Nanobody design against an archaeal Sjögren's syndrome/scleroderma autoantigen 1

A glutamate set between a proline and a cysteine marks one loop of the target, Sjögren's syndrome/scleroderma autoantigen 1 from Candidatus Methanomethylicaceae. The binder is a 125-residue nanobody, numbered sequentially rather than by an antibody scheme. All structures and binding effects described here are computed, and none is measured.

Target sequence: MSTRDSQVKRMADLLREGATMLSQACPECKTPLFRLSSGEVICPGCNKRVVFAKPSETERVAAQAVVASGLEDVIVAKISEVQSSLQMTRDLSEIERHVGVLSSLFDLLEKVRGAKR

Starting nanobody: QVQLVESGGGLVQTGGSLRLSCAASGRTSDIDVEGWFRQAPGKEREFVSSINLSAGILFYANSVKGRFTISRDNAKNTVYLQMNSLKAEDTAVYYCAARGAERPGPDNPEVWPYWGQGTQVTVSS

Structure prediction before any mutation:
């Protein structure tokens, strides 16, 4: 099992537990950040809790995303759709299909966020 | 090129508080991430908390959820770790660490080139 497959499974578990994928990525490992149902933010790639310290730093990152933000928003919305379907799915083959779709969406999201640099 | 000096360790009872300090000197403009690790006897060194300076993002290990707070005084090049509600499990040598922004080469696990000497924190039950 590859490290990438392990990360995808971890993110899928977070979505299954009701976490919301944020538009921001971890500055360290580039994995999308997740807000848990508790309101806490984590990075599943680093396995750490995350706190945003300064509005000015957040504002700068958001401004850099203007050109790609429409596509990023669509990708995030599709991840949410797949998340809802995955939470209702019990069949192992359908779970694999949902995880495969999530993997592709996360790959695309990573590319979109990387292009903003 | 970067020197890190910890202070503030000591002996404290369960439920107590300590504040650790880490003063950085030398080529501090090369630092983008500063943080704290700890190592209990017979255990591996583990991450506690860090600050990514350029992104303005703070990180915490799950084990210190809500009890520890990292902060920085930019004028003094000093990072603090406020430790509240201390437990026996928090007993360890606490190390300050720092690294730059660049990670050339493959996307490998992080490497921290700068470390302090460590400061002992002992929580008696």

Each variant is built on the best design so far and compared with it. Residues belong to the binder unless marked as the target's.

1. The first variant combines Ile57Met in CDR2 with Glu110Gly in CDR3. The starting design has no reliable pose, so neither original residue has known contacts. For this binder, the pair is predicted to help binding, and both mutations are kept. Met57 lies against target Pro27, Leu33, Val50 and Phe52, while Gly110 finds no lasting partner. A flexible, nonpolar methionine plausibly suits this hydrophobic patch, although removing the glutamate may also contribute.

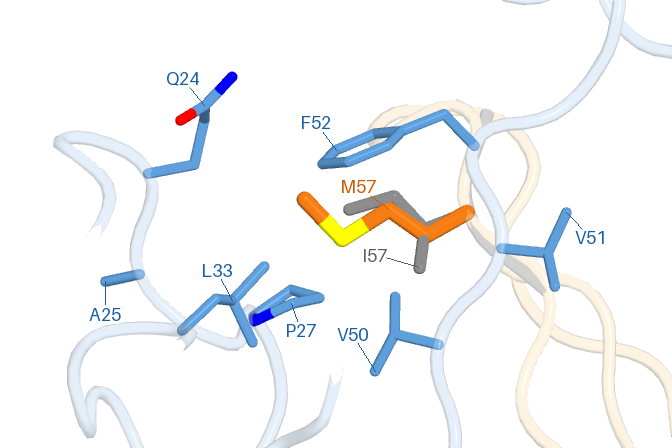
Ile57Met beside target Pro27, Leu33, Val50 and Phe52, with the old side chain gray, the new one orange and target residues blue. Only one of the repeated predictions is pictured each time, with dashes for its possible hydrogen bonds; the text goes by what most predictions agree on, which may be fewer bonds.

2. Ile51Tyr and Phe59Gln both fall in CDR2, where Ile51 rests on target Thr58 and Phe59 on target Cys26, Pro27, Lys48 and Val50. This variant, modelled against the target, shows a loss in affinity. No dependable pose emerges. Glutamine may be a poor substitute for a ring on this largely nonpolar surface, or tyrosine may be too bulky at 51.

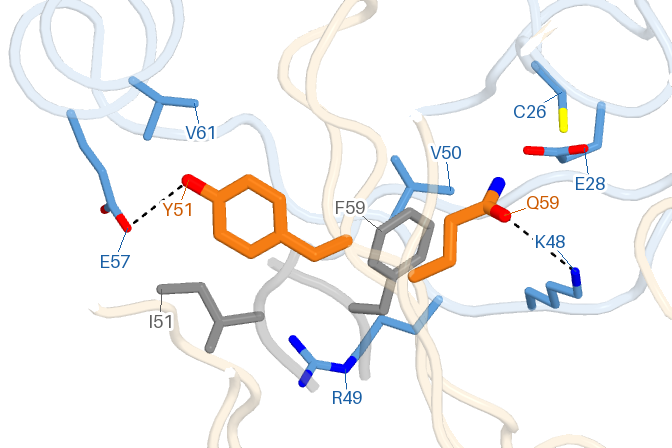
Phe59Gln and Ile51Tyr, with target Cys26, Lys48, Val50 and Val61.

3. Leu53Phe alters a CDR2 residue that grazes target Thr58, and Gly105Tyr a CDR3 residue whose backbone hydrogen-bonds to target Glu28. The likely effect is that binding gets much weaker. The binder can no longer be placed with confidence. Glycine permits backbone angles that tyrosine disfavors, which may matter for that bond, but the phenylalanine could also be responsible.

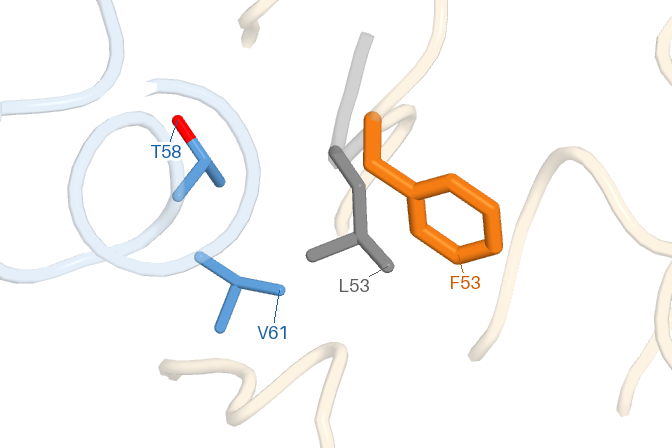
Leu53Phe, with target Thr58 and Val61.

4. Ile51His and Met57Glu replace the residues touching target Thr58 and the hydrophobic patch, respectively. The resulting nanobody is predicted to bind far more loosely than the best design so far. Its pose is unresolved. Burying a carboxylate among nonpolar side chains is costly, making Glu57 a reasonable suspect, though both variants that replace Ile51 lose the pose.

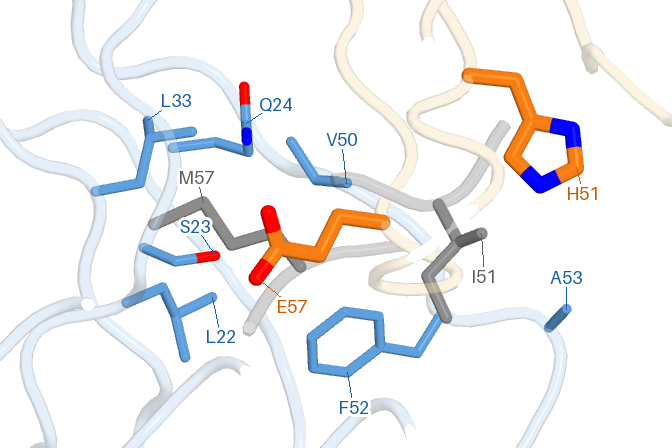
Met57Glu and Ile51His, with target Leu33, Val50 and Phe52.

5. Asn52Asp changes a CDR2 residue lying on target Pro27, and Pro106Ile a CDR3 residue without a steady contact. Together they are expected to help binding, and both are carried forward. Ile106 packs against target Glu28 and Cys46, whereas Asp52 brings a like charge near that glutamate. Elsewhere, Ile31 hydrogen-bonds to target Arg60, Asn74 to the backbone of target Ser56 and Glu59, and Phe59 leaves target Lys48. The added packing seems a likelier source of the gain than the aspartate.

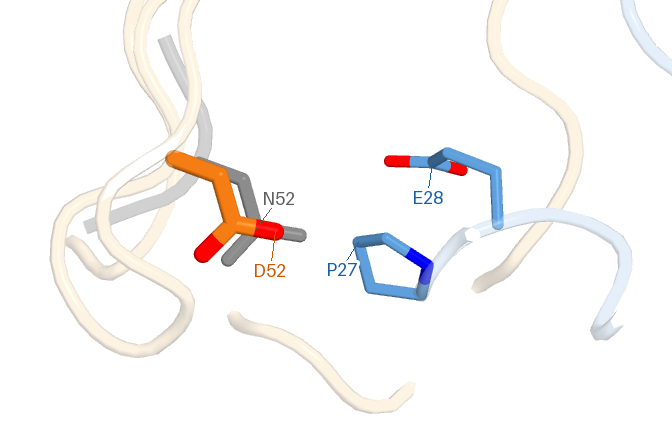
Asn52Asp, with target Pro27 and Glu28.

6. Asp32Trp replaces a CDR1 residue salt-bridged to target Arg60, and Phe59Val the ring on target Cys26, Pro27 and Val50. The computed result is a loss in affinity. Trp32 meets target Ala65 and Lys116, while Val59 reaches only target Lys48. Ile106 gains a backbone bond to target Glu28 but leaves target Cys46, and Asn62 loses its bond to target Asn47. Valine is probably too small to replace the ring, although the broken salt bridge may share the blame.

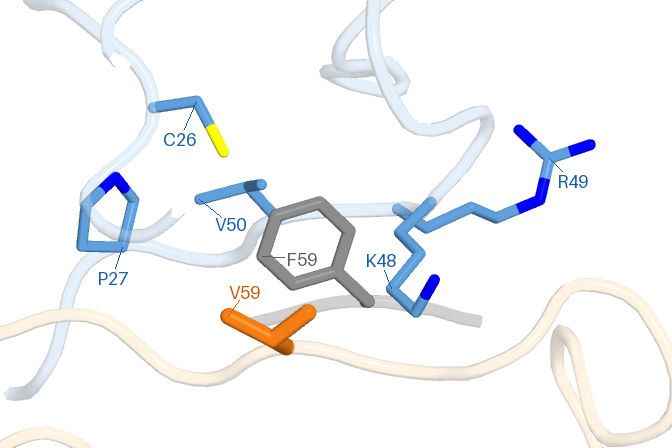
Phe59Val, with target Cys26, Pro27, Lys48 and Val50.

7. Leu58Lys is paired with Pro104Tyr. Leu58 in CDR2 forms a backbone-to-backbone hydrogen bond with target Val51 and packs on target Val51 and Ala53, while Pro104 in CDR3 has no regular partner. Binding is predicted to get much weaker. No credible pose remains. A charge may sit badly on these nonpolar neighbors, or losing proline may loosen CDR3.

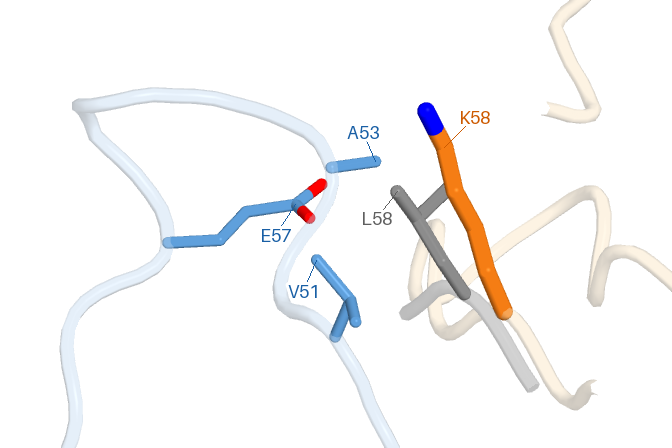
Leu58Lys, with target Val51, Ala53 and Glu57.

8. Ala55Ser adds a hydroxyl to a CDR2 residue resting on target Pro27, and Ile106Pro reverts the residue on target Glu28 and Cys46. The modelled binder is far looser than the best design so far. It has no settled position on the target. Proline at 106 was compatible with a pose earlier, so reversion alone may not explain this, and a hydroxyl facing the target's proline ring could also be costly.

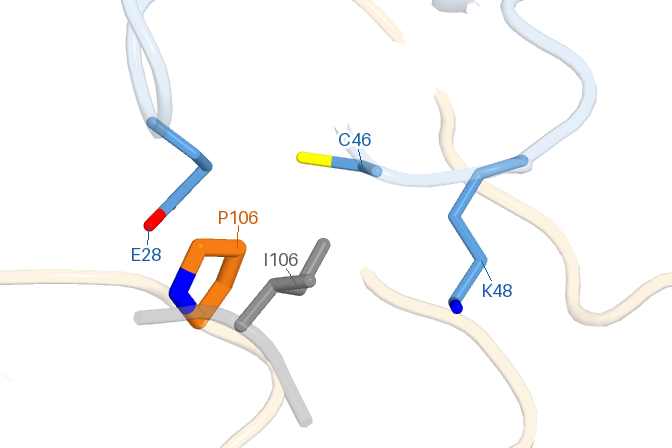
Ile106Pro, with target Glu28, Cys46 and Lys48.

9. Asp52Asn removes the charge near target Glu28, and Ser54Leu enlarges a CDR2 residue that has no stable contact. For this binder, the pair is predicted to be roughly binding-neutral, and it is not adopted. Asn52 returns to target Pro27, Leu54 brushes target Arg60, and Asn62 loses a bond to the backbone of target Asn47. Any repulsion from Asp52 appears mild, unless the other changes offset its relief.

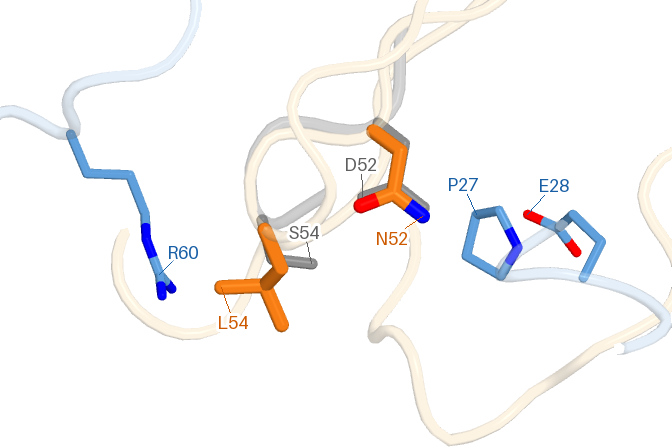
Asp52Asn and Ser54Leu, with target Pro27, Glu28 and Arg60.

10. Ala55Ser, at the contact with target Pro27, now accompanies Asp107Glu, which lengthens a CDR3 residue salt-bridged to target Lys48. The prediction is a large loss in affinity. The pose becomes uncertain. Glutamate keeps the charge but may misplace it, and the serine is common to two large losses, though never tested alone.

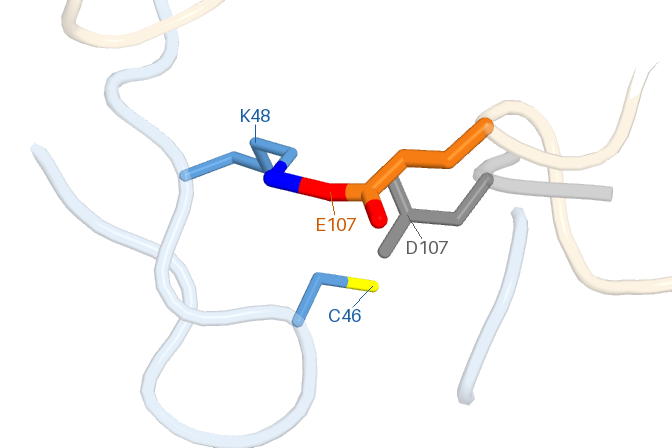
Asp107Glu, with target Cys46 and Lys48.

11. Gly56Ile and Leu58Tyr alter CDR2 residues whose backbones bond to those of target Ala53 and Val51, respectively, with Leu58 also packing on both. The likely effect is much weaker binding. The model yields no trustworthy pose. Such pairing draws the chains close, and a branched side chain in place of glycine may not fit, though the tyrosine's share is unknown.

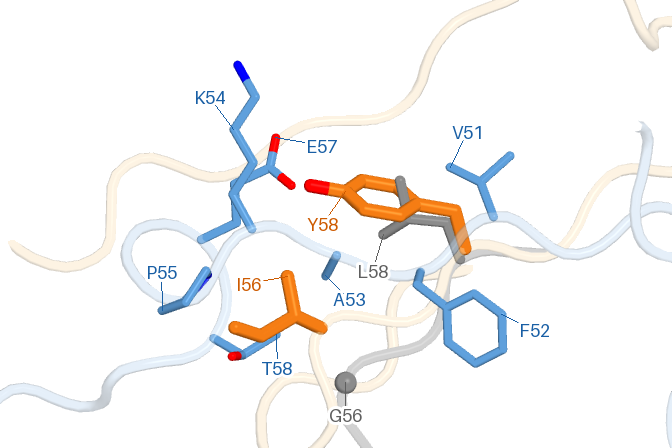
Gly56Ile and Leu58Tyr, with target Val51, Phe52 and Ala53.

12. Val33Leu enlarges a CDR1 residue in faint contact with target Glu28, and Asp107Pro replaces the partner of target Lys48. The resulting nanobody is expected to bind far more loosely than the best design so far. Its placement is unreliable. Proline cannot form the salt bridge and restricts the backbone. Both replacements of Asp107 thus accompany large losses, each alongside another mutation.

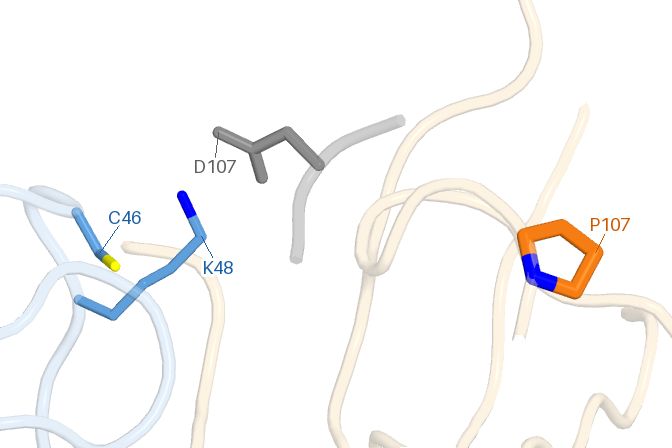
Asp107Pro, with target Cys46 and Lys48.

13. Pro109Leu changes a single CDR3 residue that makes no persistent contact. It is predicted to help binding and is retained. Leu109 also stays clear of the target, but Pro104 now packs on target Glu28 and the Ile106 backbone bonds to it, while Asn62 loses its bond to the backbone of target Asn47. The benefit is probably indirect, with the loop settling better around the glutamate.

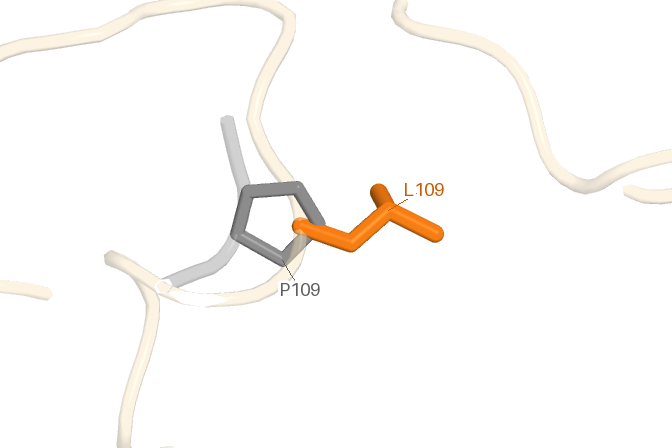
Pro109Leu, with no target residue near enough to be drawn.

14. Asp52Asn again neutralizes the charge near target Glu28, now with Ile106Met, at a residue that bonds to that glutamate and packs on it and target Cys46. The computed affinity is essentially unchanged, and neither mutation is kept. Asn52 skims target Pro27 and Glu28. Met106 keeps the packing and adds target Lys48 but lacks the backbone bond, while Asp32 and Leu53 leave target Arg60. Either aliphatic side chain seems adequate at 106.

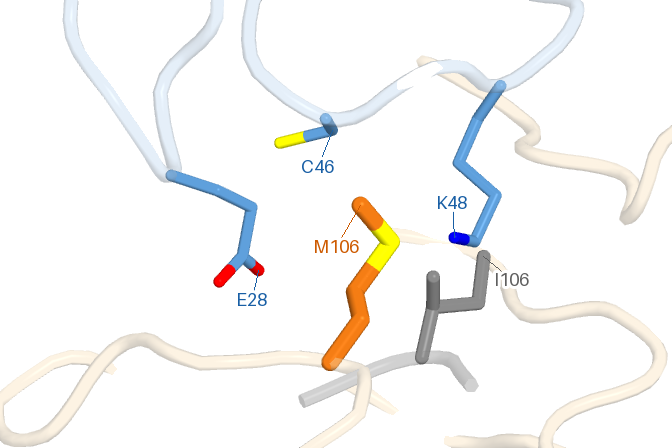
Ile106Met, with target Glu28, Cys46 and Lys48.

15. Met57Leu and Leu58Tyr change the residue in the hydrophobic patch and its neighbor on target Val51 and Ala53. Binding is predicted to get weaker. Leu57 keeps target Pro27, Val50 and Phe52 but misses target Leu33, and Tyr58 preserves the leucine's contacts. Ile31 and Asp32 lose target Arg60, and Leu53 loses target Thr58. Methionine's longer reach may matter. Since a pose survives with Tyr58, Gly56Ile becomes the likelier culprit in variant 11.

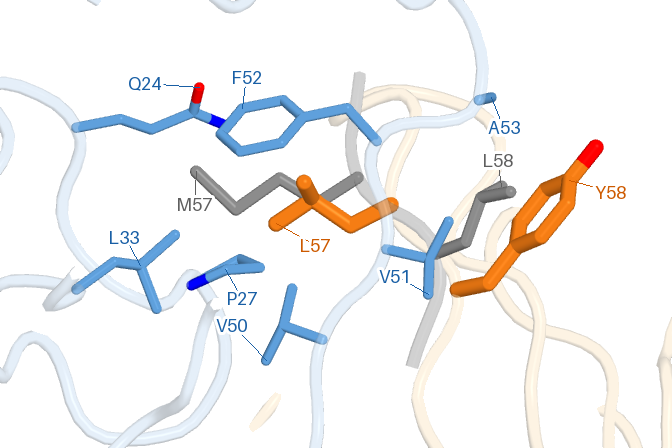
Met57Leu and Leu58Tyr, with target Pro27, Leu33, Val50, Val51 and Phe52.

16. Asp30Gly in CDR1 and Gly100Ser in CDR3 affect residues with no steady hold on the target. The modelled binder is tighter than the best design so far and replaces it. Neither new residue makes a lasting contact, and Ile31, Asp32 and Leu53 all lose target Arg60. The contacts do not explain the gain.

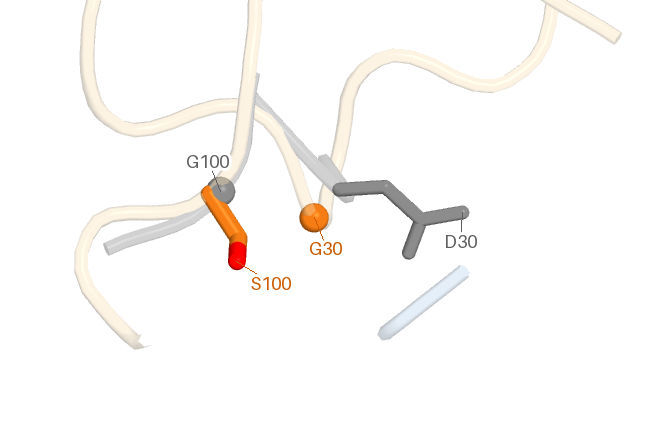
Asp30Gly and Gly100Ser, with no target residue close enough to show.

17. Leu58Phe and Ile106Tyr introduce two rings. Leu58 bonds to and packs on target Val51, while Ile106 bonds to target Glu28 and packs on target Glu28, Cys46 and Lys48. The pair is predicted to hinder binding greatly. The pose shifts: Phe58 keeps its hold and adds target Ala53 and Glu57, but Tyr106 loses the backbone bond and target Cys46, and Phe59 leaves target Cys26 and Glu28. The added bulk may lever the binder away from the cysteine-bearing loops.

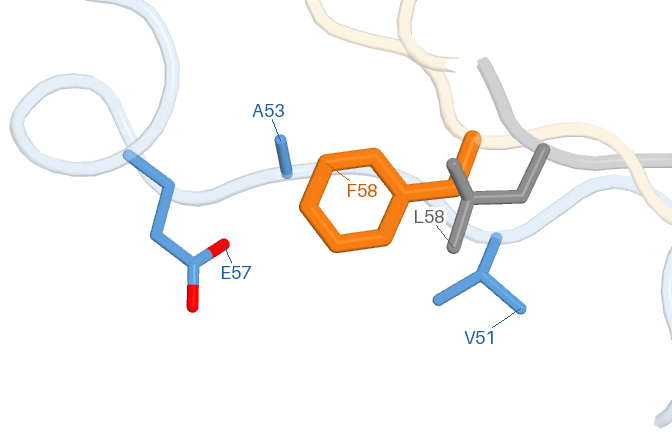
Leu58Phe, with target Val51, Ala53 and Glu57.

The best design overall is variant 16, carrying Asp30Gly, Asn52Asp, Ile57Met, Gly100Ser, Pro106Ile, Pro109Leu and Glu110Gly. It is predicted to bind far better than the starting nanobody, with moderate confidence in the interface.

Final nanobody: QVQLVESGGGLVQTGGSLRLSCAASGRTSGIDVEGWFRQAPGKEREFVSSIDLSAGMLFYANSVKGRFTISRDNAKNTVYLQMNSLKAEDTAVYYCAARSAERPGIDNLGVWPYWGQGTQVTVSS

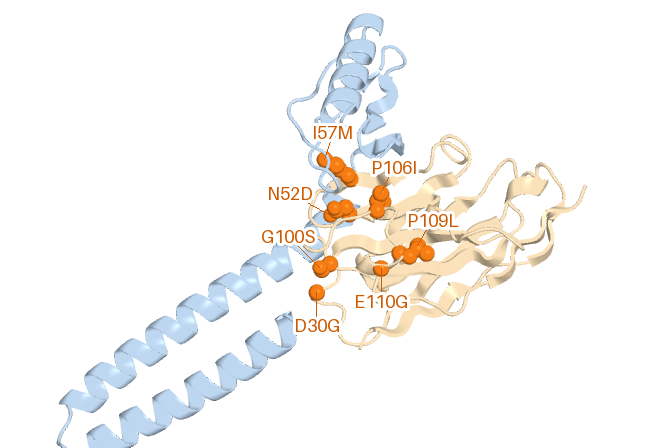
The final complex, with the target pale blue, the binder pale orange and side chains that differ from the start as orange spheres.

The predictions favor a binder that pairs its backbone with the target's, through Gly56, Leu58 and Tyr60 opposite target Ala53, Val51 and Arg49. Nonpolar side chains accompany this pairing: a small Ala55 on target Pro27, a long, flexible Met57 reaching target Leu33, Val50 and Phe52, and an aromatic Phe59 over target Cys26, Pro27 and Val50.

CDR3 surrounds target Glu28 with a salt bridge from Arg99, packing from Pro104 and backbone bonds from Gly105 and Ile106. Position 106 suits isoleucine or methionine, and 107 a short acid facing target Lys48. In the framework, Phe47 packs on that lysine, Asn62 bonds to target Asn47, and Lys65 forms a salt bridge with target Glu40. Contacts with target Arg60 appear dispensable, and position 52 accepts aspartate or asparagine.

Because most mutations come in pairs, the cautions are tentative. The predictions disfavor polar or charged replacements at 55 and 57–59, bulk at the glycines 56 and 105, rings at 58 and 106, a small side chain at 59, and replacement of Ile51 or Asp107.